A lysine on a target helix marks this site, with a patch of leucines on one side and a run of acidic residues on the other. The target is a nucleotidyltransferase domain-containing protein from Caldicellulosiruptor. All structures and binding effects here come from computer models, not from measurement.

Target sequence: MVKDEIVKVLREYFEKDDKVIFAYLFGSYARGNANKSSDIDIAVYIKKGKDVTENLLYQLDTKKNLEKILGKEVDFVILNDADPLLKHEVFSDGILIIDKDHDLYVDVRVKNFYEYMDKKKYLEICALYQREYFMDGKKRDCNSKG

Starting minibinder, 72 residues: GFARAERLIDALVAANRAGDDSRIIDVQKDLIREAHANPGPRQAIDYLAQVRPLFPRSFRRIIAQIIRVLRQ

Here is the predicted structure of the unmutated complex.
Amino acid sequence: MVKDEIVKVLREYFEKDDKVIFAYLFGSYARGNANKSSDIDIAVYIKKGKDVTENLLYQLDTKKNLEKILGKEVDFVILNDADPLLKHEVFSDGILIIDKDHDLYVDVRVKNFYEYMDKKKYLEICALYQREYFMDGKKRDCNSKG
Amino acid sequence: GFARAERLIDALVAANRAGDDSRIIDVQKDLIREAHANPGPRQAIDYLAQVRPLFPRSFRRIIAQIIRVLRQ
């Protein structure tokens, strides 16, 4: 399937899914450099349930459904609690499929910008300390997750 | 507990080895329910983290999220 066909199918799917607030196509398909072995990378921001378990089960069910419809392997991501670097990739390189609440979408983008800058600064500090620590004959890695 | 989580992780690896994506999803659901009901001991978390790279890219992020739930 070509990119425009994928976006149309996904828009129709997510338009009917009341849990979805906005959705992106990202990765190689969005960048236009996908090959035959590439996964279709899809990210959504959802109306989260209180139960983290239900959000993970939703993620698995939606992955399965989209793979059936698209006939290709799908990497389906929930943006709500995703790593700030991943969210930055999605917002920077992705194609917005659907936006059901633009004010919330803008708020999420603004919050992610600050989260990304904080994460980037943290990683730069860790790289500096790792280099300095290594020169002192000890090695200690900063935890970049979380 | 740990024994059930370990058996589910073994089943997950076996399903992946068989290329049975539907089974991978079903076992992941069971593992998520087990993790919610009983926080896994560190050994189960370490085992799941150890096997995560064996899976197709499209499953790796979901496995990472399961690990986060287990660490609560």
């Amino acid at each position: 399937m070509v990119k425009d066909e994928i976006v149309k199918v996904l828009r129709e799917y997510f338009e009917k899914d009341d849990k979805v607030i906005f959705a992106y196509l990202f990765g190689s398909y969005a960048r236009g450099n996908a090959n035959k072995s590439s996964d279709i990378d899809i990210a959504v921001y959802i109306k989260k349930g209180k139960d983290v378990t239900e959000n993970l089960l939703y993620q698995l069910d939606t992955k399965k459904n989209l793979e059936k419809i698209l006939g290709k392997e799908v990497d389906f991501v929930i943006l709500n609690d995703a790593d700030p670097l991943l969210k930055h990739e999605v917002f920077s390189d992705g194609i917005l499929i659907i936006d059901k609440d633009h004010d919330l979408y803008v708020d999420v983008r603004v919050k992610n910008f600050y989260e990304y800058m904080d994460k980037k600064k943290y990683l730069e500090i860790c790289a500096l300390y790792q280099r300095e620590y290594f020169m002192d004959g000890k090695k200690r890695d900063c935890n970049s997750k979380g | 507990g740990f024994a059930r989580a370990e058996r589910l992780i073994d089943a997950l690896v076996a399903a992946n080895r068989a290329g049975d994506d539907s089974r991978i999803i079903d076992v992941q659901k069971d593992l998520i329910r087990e993790a919610h009901a009983n926080p896994g001991p560190r050994q189960a978390i370490d085992y799941l983290a150890q096997v995560r790279p064996l899976f197709p890219r499209s499953f790796r992020r979901i496995i990472a999220q399961i690990i986060r739930v287990l660490r609560q």

The binder's helix 2 lies against target Leu56, Leu57 and Leu60, while its helix 4 also reaches that lysine, Lys63, and the acidic residues. Each candidate makes substitutions in the running best binder and is compared with it, and only improvements are carried forward.

## Candidate 1

What happens when binder Phe59, in helix 4, is changed to Asn?

Result: Predicted binding is about unchanged. The ring rests against target Lys63, whereas Asn only grazes it, so that packing seems dispensable.

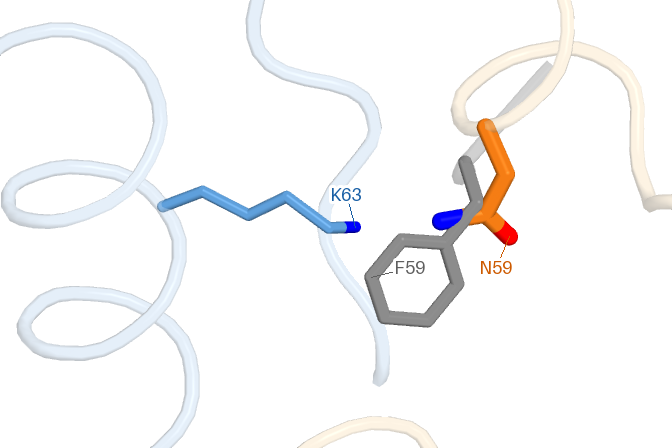
Phe59 to Asn beside target Lys63, with the old side chain gray, the new one orange and target residues blue. Each close-up shows one of several predicted models, with close polar atoms joined by dashes; a bond that most other predictions lack is treated as absent in the text.

## Candidate 2

How do His36 to Ser in helix 2 and Arg61 to Asn in helix 4 fare together?

Result: The pair is predicted to be damaging. His36 hydrogen-bonds to target Thr53, and Arg61 pairs with target Asp75 while touching Val77 and Leu86. Shorter residues may not reach, but the candidate cannot be placed reliably, and neither substitution can be singled out.

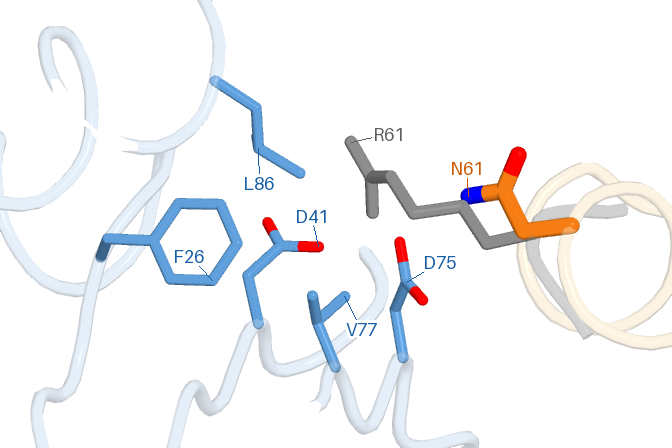
Arg61 to Asn near target Asp75, Val77 and Leu86.

## Candidate 3

What about Asp21 to Arg in helix 2, with Pro56 to Ser in a loop?

Result: Predicted affinity is higher, and both enter the running best. Arg21 replaces a like-charge encounter with target Glu67 by salt bridges to Glu67 and Glu73, although it sits near Lys63. Ser56 hydrogen-bonds to Glu73, which proline hardly reaches. Either substitution could be responsible.

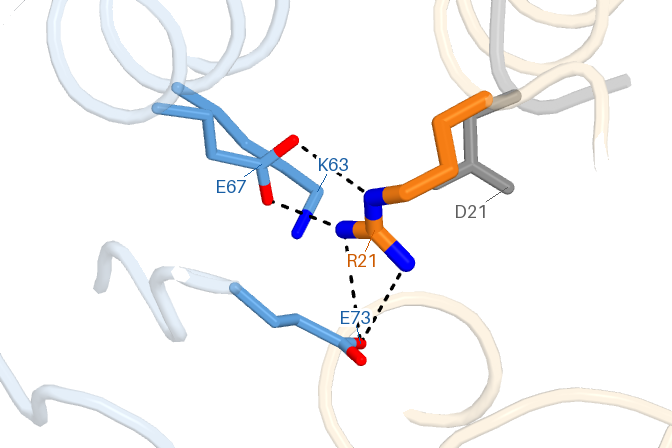
Asp21 to Arg among target Lys63, Glu67 and Glu73.

## Candidate 4

What does Ile25 to Asp do in helix 2?

Result: Predicted binding is sharply reduced. Ile25 lies against target Leu60, Lys63 and Lys64. Asp gains a salt bridge to Lys63 but leaves Leu60 and sits near negative Glu67. The ion pair probably cannot repay the lost nonpolar packing.

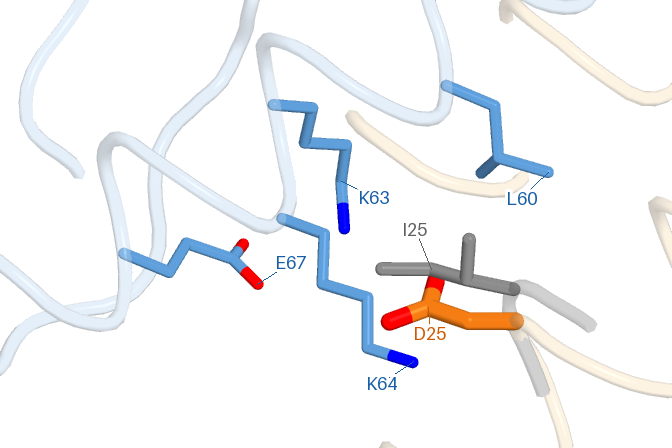
Ile25 to Asp with target Leu60, Lys63, Lys64 and Glu67.

## Candidate 5

How does helix 4 respond to Ile62 to Trp?

Result: This candidate is expected to be a much weaker binder. Ile62 sits against target Leu60 and Lys63. No dependable bound arrangement emerges with Trp, perhaps because its double ring lacks room.

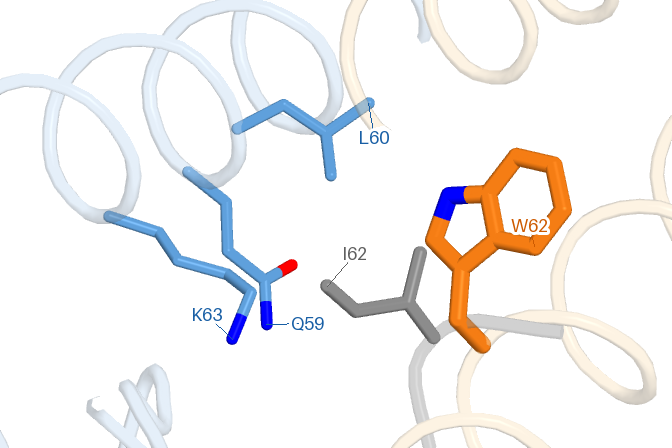
Ile62 to Trp near target Gln59, Leu60 and Lys63.

## Candidate 6

What follows from Val69 to Leu, further along helix 4?

Result: It is computed to be favorable and is kept. Valine skims target Val52 and Leu56, and leucine also brushes Thr53. Extra nonpolar reach may help, though such faint contacts explain little.

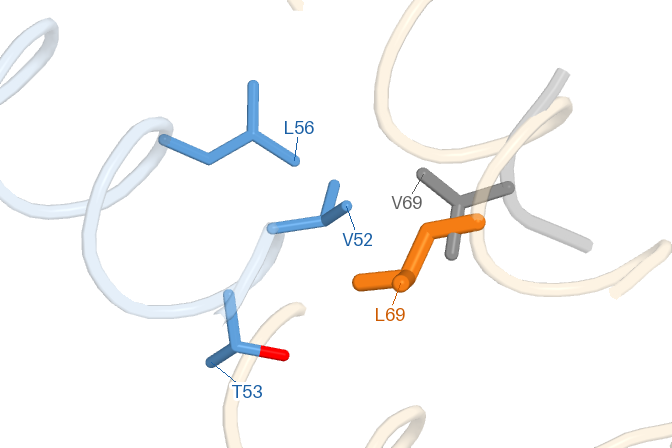
Val69 to Leu beside target Val52, Thr53 and Leu56.

## Candidate 7

With Leu69 in the binder, how does Ile25 to Asp fare?

Result: Predicted affinity is lower. Asp again trades target Leu60 for a bridge to Lys63, and binder Ser22 and Ser58 lose their hydrogen bonds to the target's lysines. This position appears to prefer a hydrophobic side chain despite its charged neighbors.

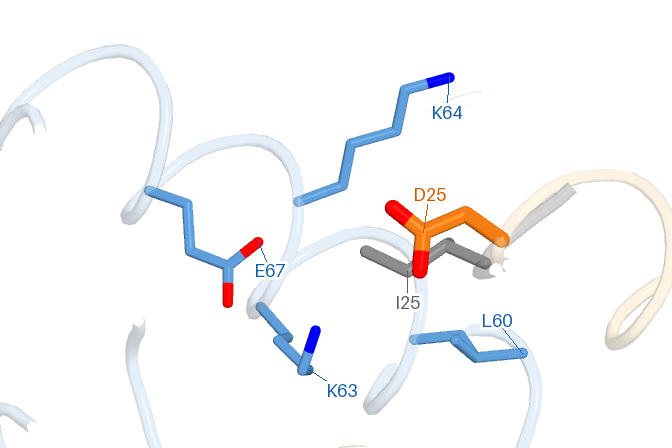
Ile25 to Asp among target Leu60, Lys63, Lys64 and Glu67.

## Candidate 8

What is the effect of Ile32 to Ala in helix 2?

Result: Predicted binding is greatly improved, giving a new running best. Isoleucine touches target Thr53, Leu56 and Leu57, and alanine only Leu56. However, binder Arg33, Ser58 and Ile62 gain packing against target Leu57, Glu73 and Leu56, respectively. A smaller residue plausibly lets the helices settle closer.

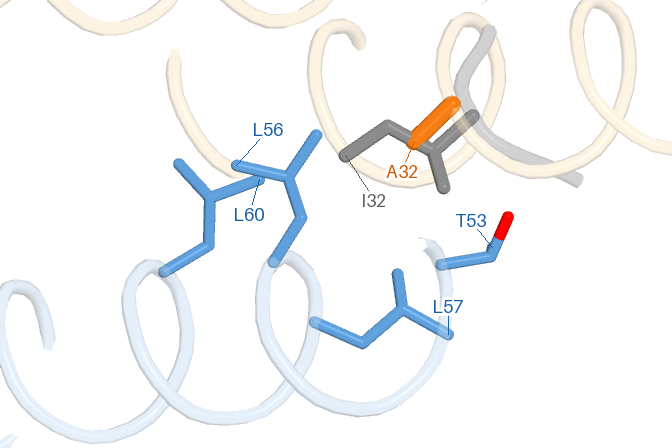
Ile32 to Ala facing target Thr53, Leu56, Leu57 and Leu60.

## Candidate 9

What does Gln65 to Tyr do in helix 4?

Result: It is predicted to be severely damaging. Glutamine rests on target Leu56 and hydrogen-bonds to Gln59. Tyrosine touches both without that bond, and its rigid ring may fit poorly.

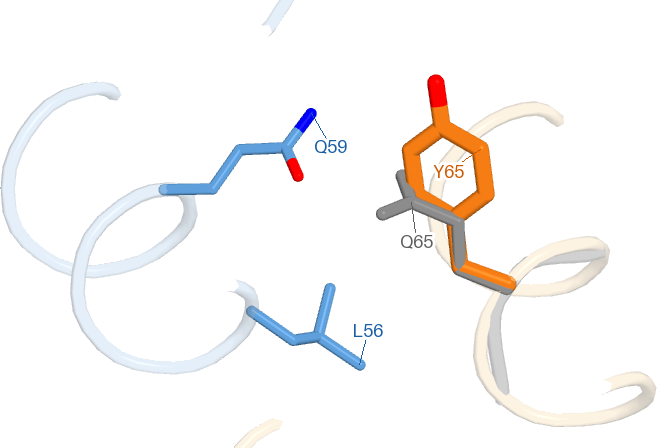
Gln65 to Tyr beside target Leu56 and Gln59.

## Candidate 10

And Gln65 to Leu?

Result: This is predicted to be tolerated, without gain. Leucine keeps the contact with target Leu56 and also lacks the hydrogen bond, suggesting that tyrosine's penalty has more to do with shape.

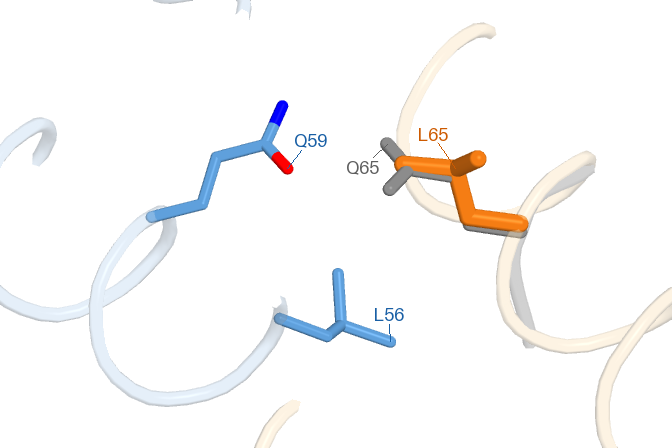
Gln65 to Leu beside target Leu56 and Gln59.

## Candidate 11

What if Ser22 to Glu in helix 2 accompanies Gln65 to Arg?

Result: The combination is computed to be unfavorable. Glu22 swaps a hydrogen bond to target Lys64 for packing and pairs with Lys68. Arg65 keeps glutamine's contacts and adds a bridge to target Asp81. Meanwhile, binder Ile62 shifts from target Leu56 and Gln59 to Lys63, which may outweigh the new ion pairs. The two substitutions' effects cannot be separated.

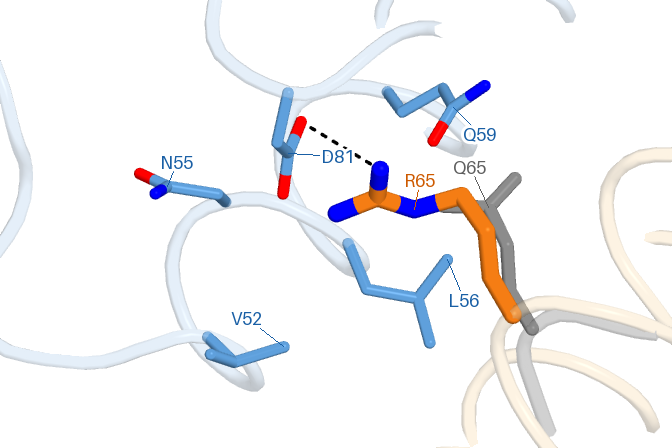
Gln65 to Arg near target Leu56, Gln59 and Asp81.

## Candidate 12

How does Asp26 to Asn in helix 2 fare?

Result: Predicted binding is reduced. A salt bridge with target Lys64 fades to a glancing contact. Since the two side chains are similar in size, the charge probably matters.

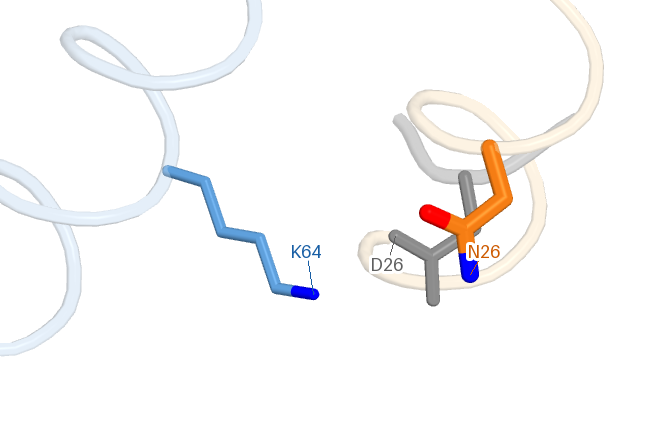
Asp26 to Asn beside target Lys64.

## Candidate 13

What comes of Arg21 to Leu?

Result: Predicted affinity is about level, so Arg21 stays. Leucine still leans on target Glu73 but forms no salt bridges. Candidate 3's gain may therefore owe more to removing Asp21 or adding Ser56 than to those bridges.

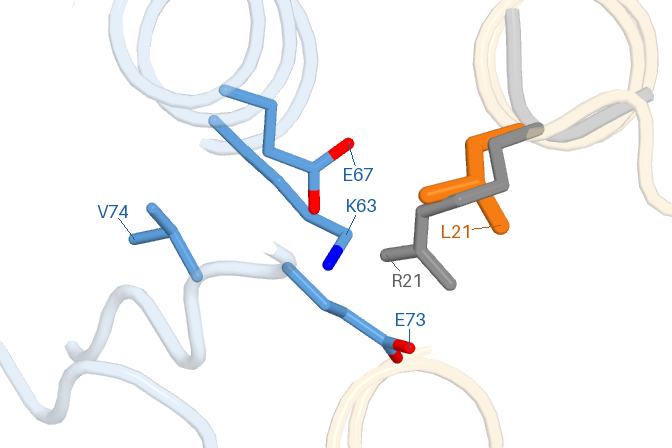
Arg21 to Leu near target Lys63, Glu67 and Glu73.

## Candidate 14

What happens with Leu69 to Trp?

Result: A far weaker binder is expected. Leucine now rests on target Val52, and tryptophan adds Thr53 and Leu56, but binder Ile62 loses its hold on target Leu56 and Gln59. Bulk at the edge may disturb the center.

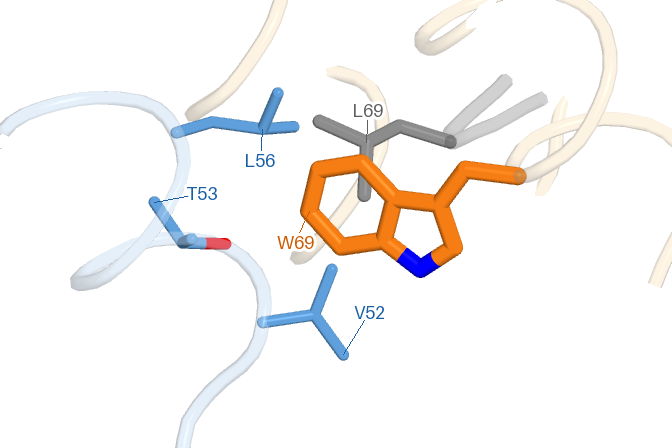
Leu69 to Trp beside target Val52, Thr53 and Leu56.

## Candidate 15

What is the effect of Phe59 to Asp?

Result: It is predicted to be advantageous and joins the running best. Packing against target Lys63 becomes a salt bridge, although negative Glu73 is close. Because Asn makes little difference here, the charge is the likely cause.

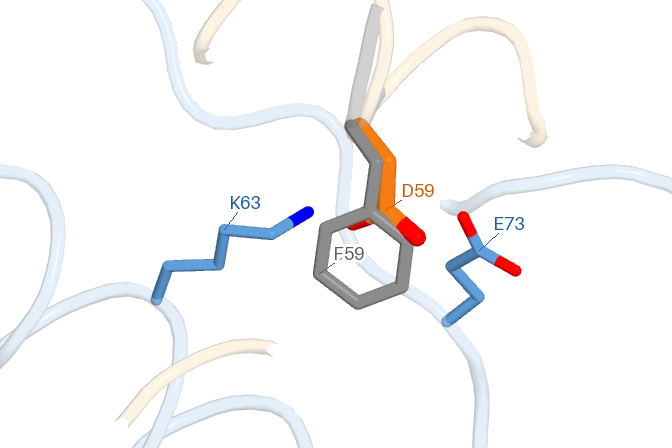
Phe59 to Asp near target Lys63 and Glu73.

## Candidate 16

How does helix 2 respond to Ala32 to His?

Result: Predicted affinity is much lower. Alanine sits against target Leu56, while the histidine candidate has no trustworthy placement. Crowding would fit the earlier preference for alanine over isoleucine.

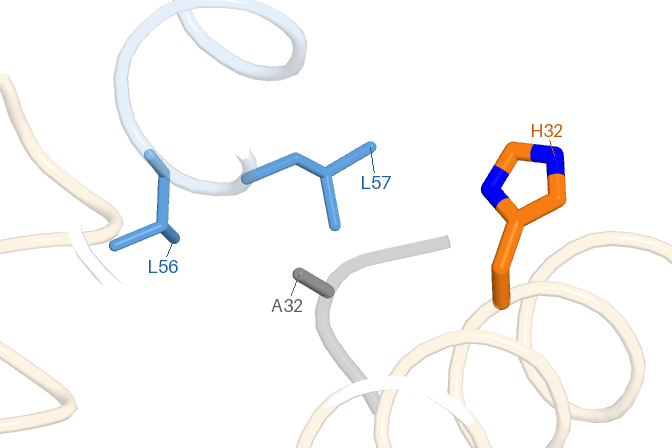
Ala32 to His, laid onto the earlier design's pose, with target Leu56 and Leu57.

## Candidate 17

What does Gln65 to Met do?

Result: Predicted binding is essentially unchanged, and Gln65 stays. Methionine touches target Leu56 and Gln59 without glutamine's hydrogen bond, again suggesting that the bond is optional.

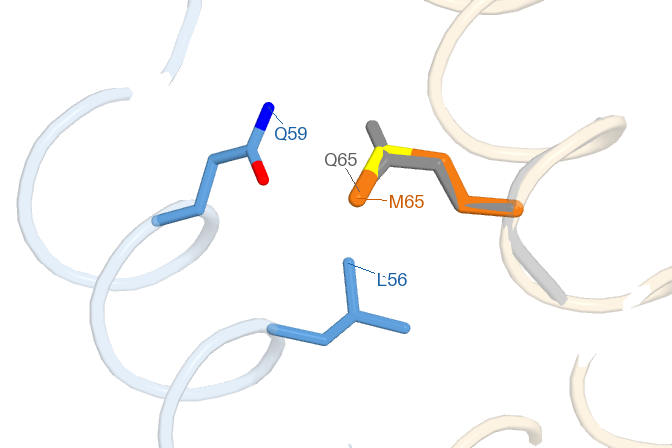
Gln65 to Met beside target Leu56 and Gln59.

## What the predictions favor

Candidate 15 is the best overall, carrying Asp21 to Arg, Ile32 to Ala, Pro56 to Ser, Phe59 to Asp and Val69 to Leu. Its interface is modelled with confidence, and it is expected to bind far more strongly than the start.

Final sequence: GFARAERLIDALVAANRAGDRSRIIDVQKDLAREAHANPGPRQAIDYLAQVRPLFSRSDRRIIAQIIRLLRQ

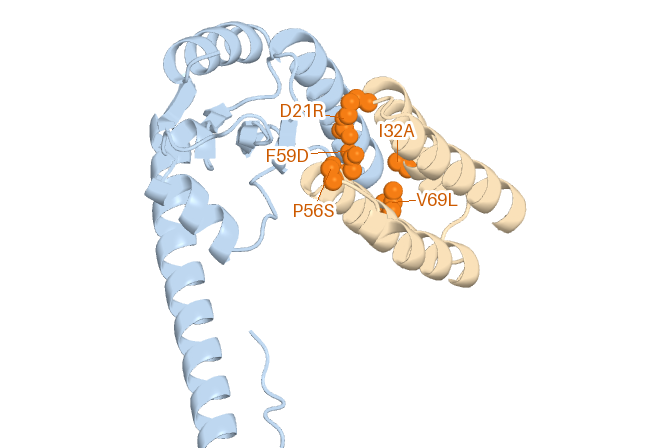
The final complex, with the target pale blue, the binder pale orange and side chains that differ from the start as orange spheres.

Over the target's leucines, the predictions favor closely fitting nonpolar binder residues: Ile25, Ile62, a small Ala32 and, at the edge, Leu69. Binder position 65 accepts Gln, Leu or Met.

Around that core, they favor binder Asp26 and Asp59 opposite target Lys64 and Lys63. Near target Glu73, binder Arg21 and Ser56 are favored as a pair, though Leu serves about equally at 21. Binder Arg57 and Arg61 face the target's aspartates and His36 meets its Thr53, but their individual contributions are untested.

The predictions argue against Asp at binder position 25, removing the charge at 26, shortening 36 and 61 together, and aromatic rings at 32, 62, 65 or 69. Added contacts and salt bridges seem a poor trade when they disturb the packing against target Leu56 and Leu60.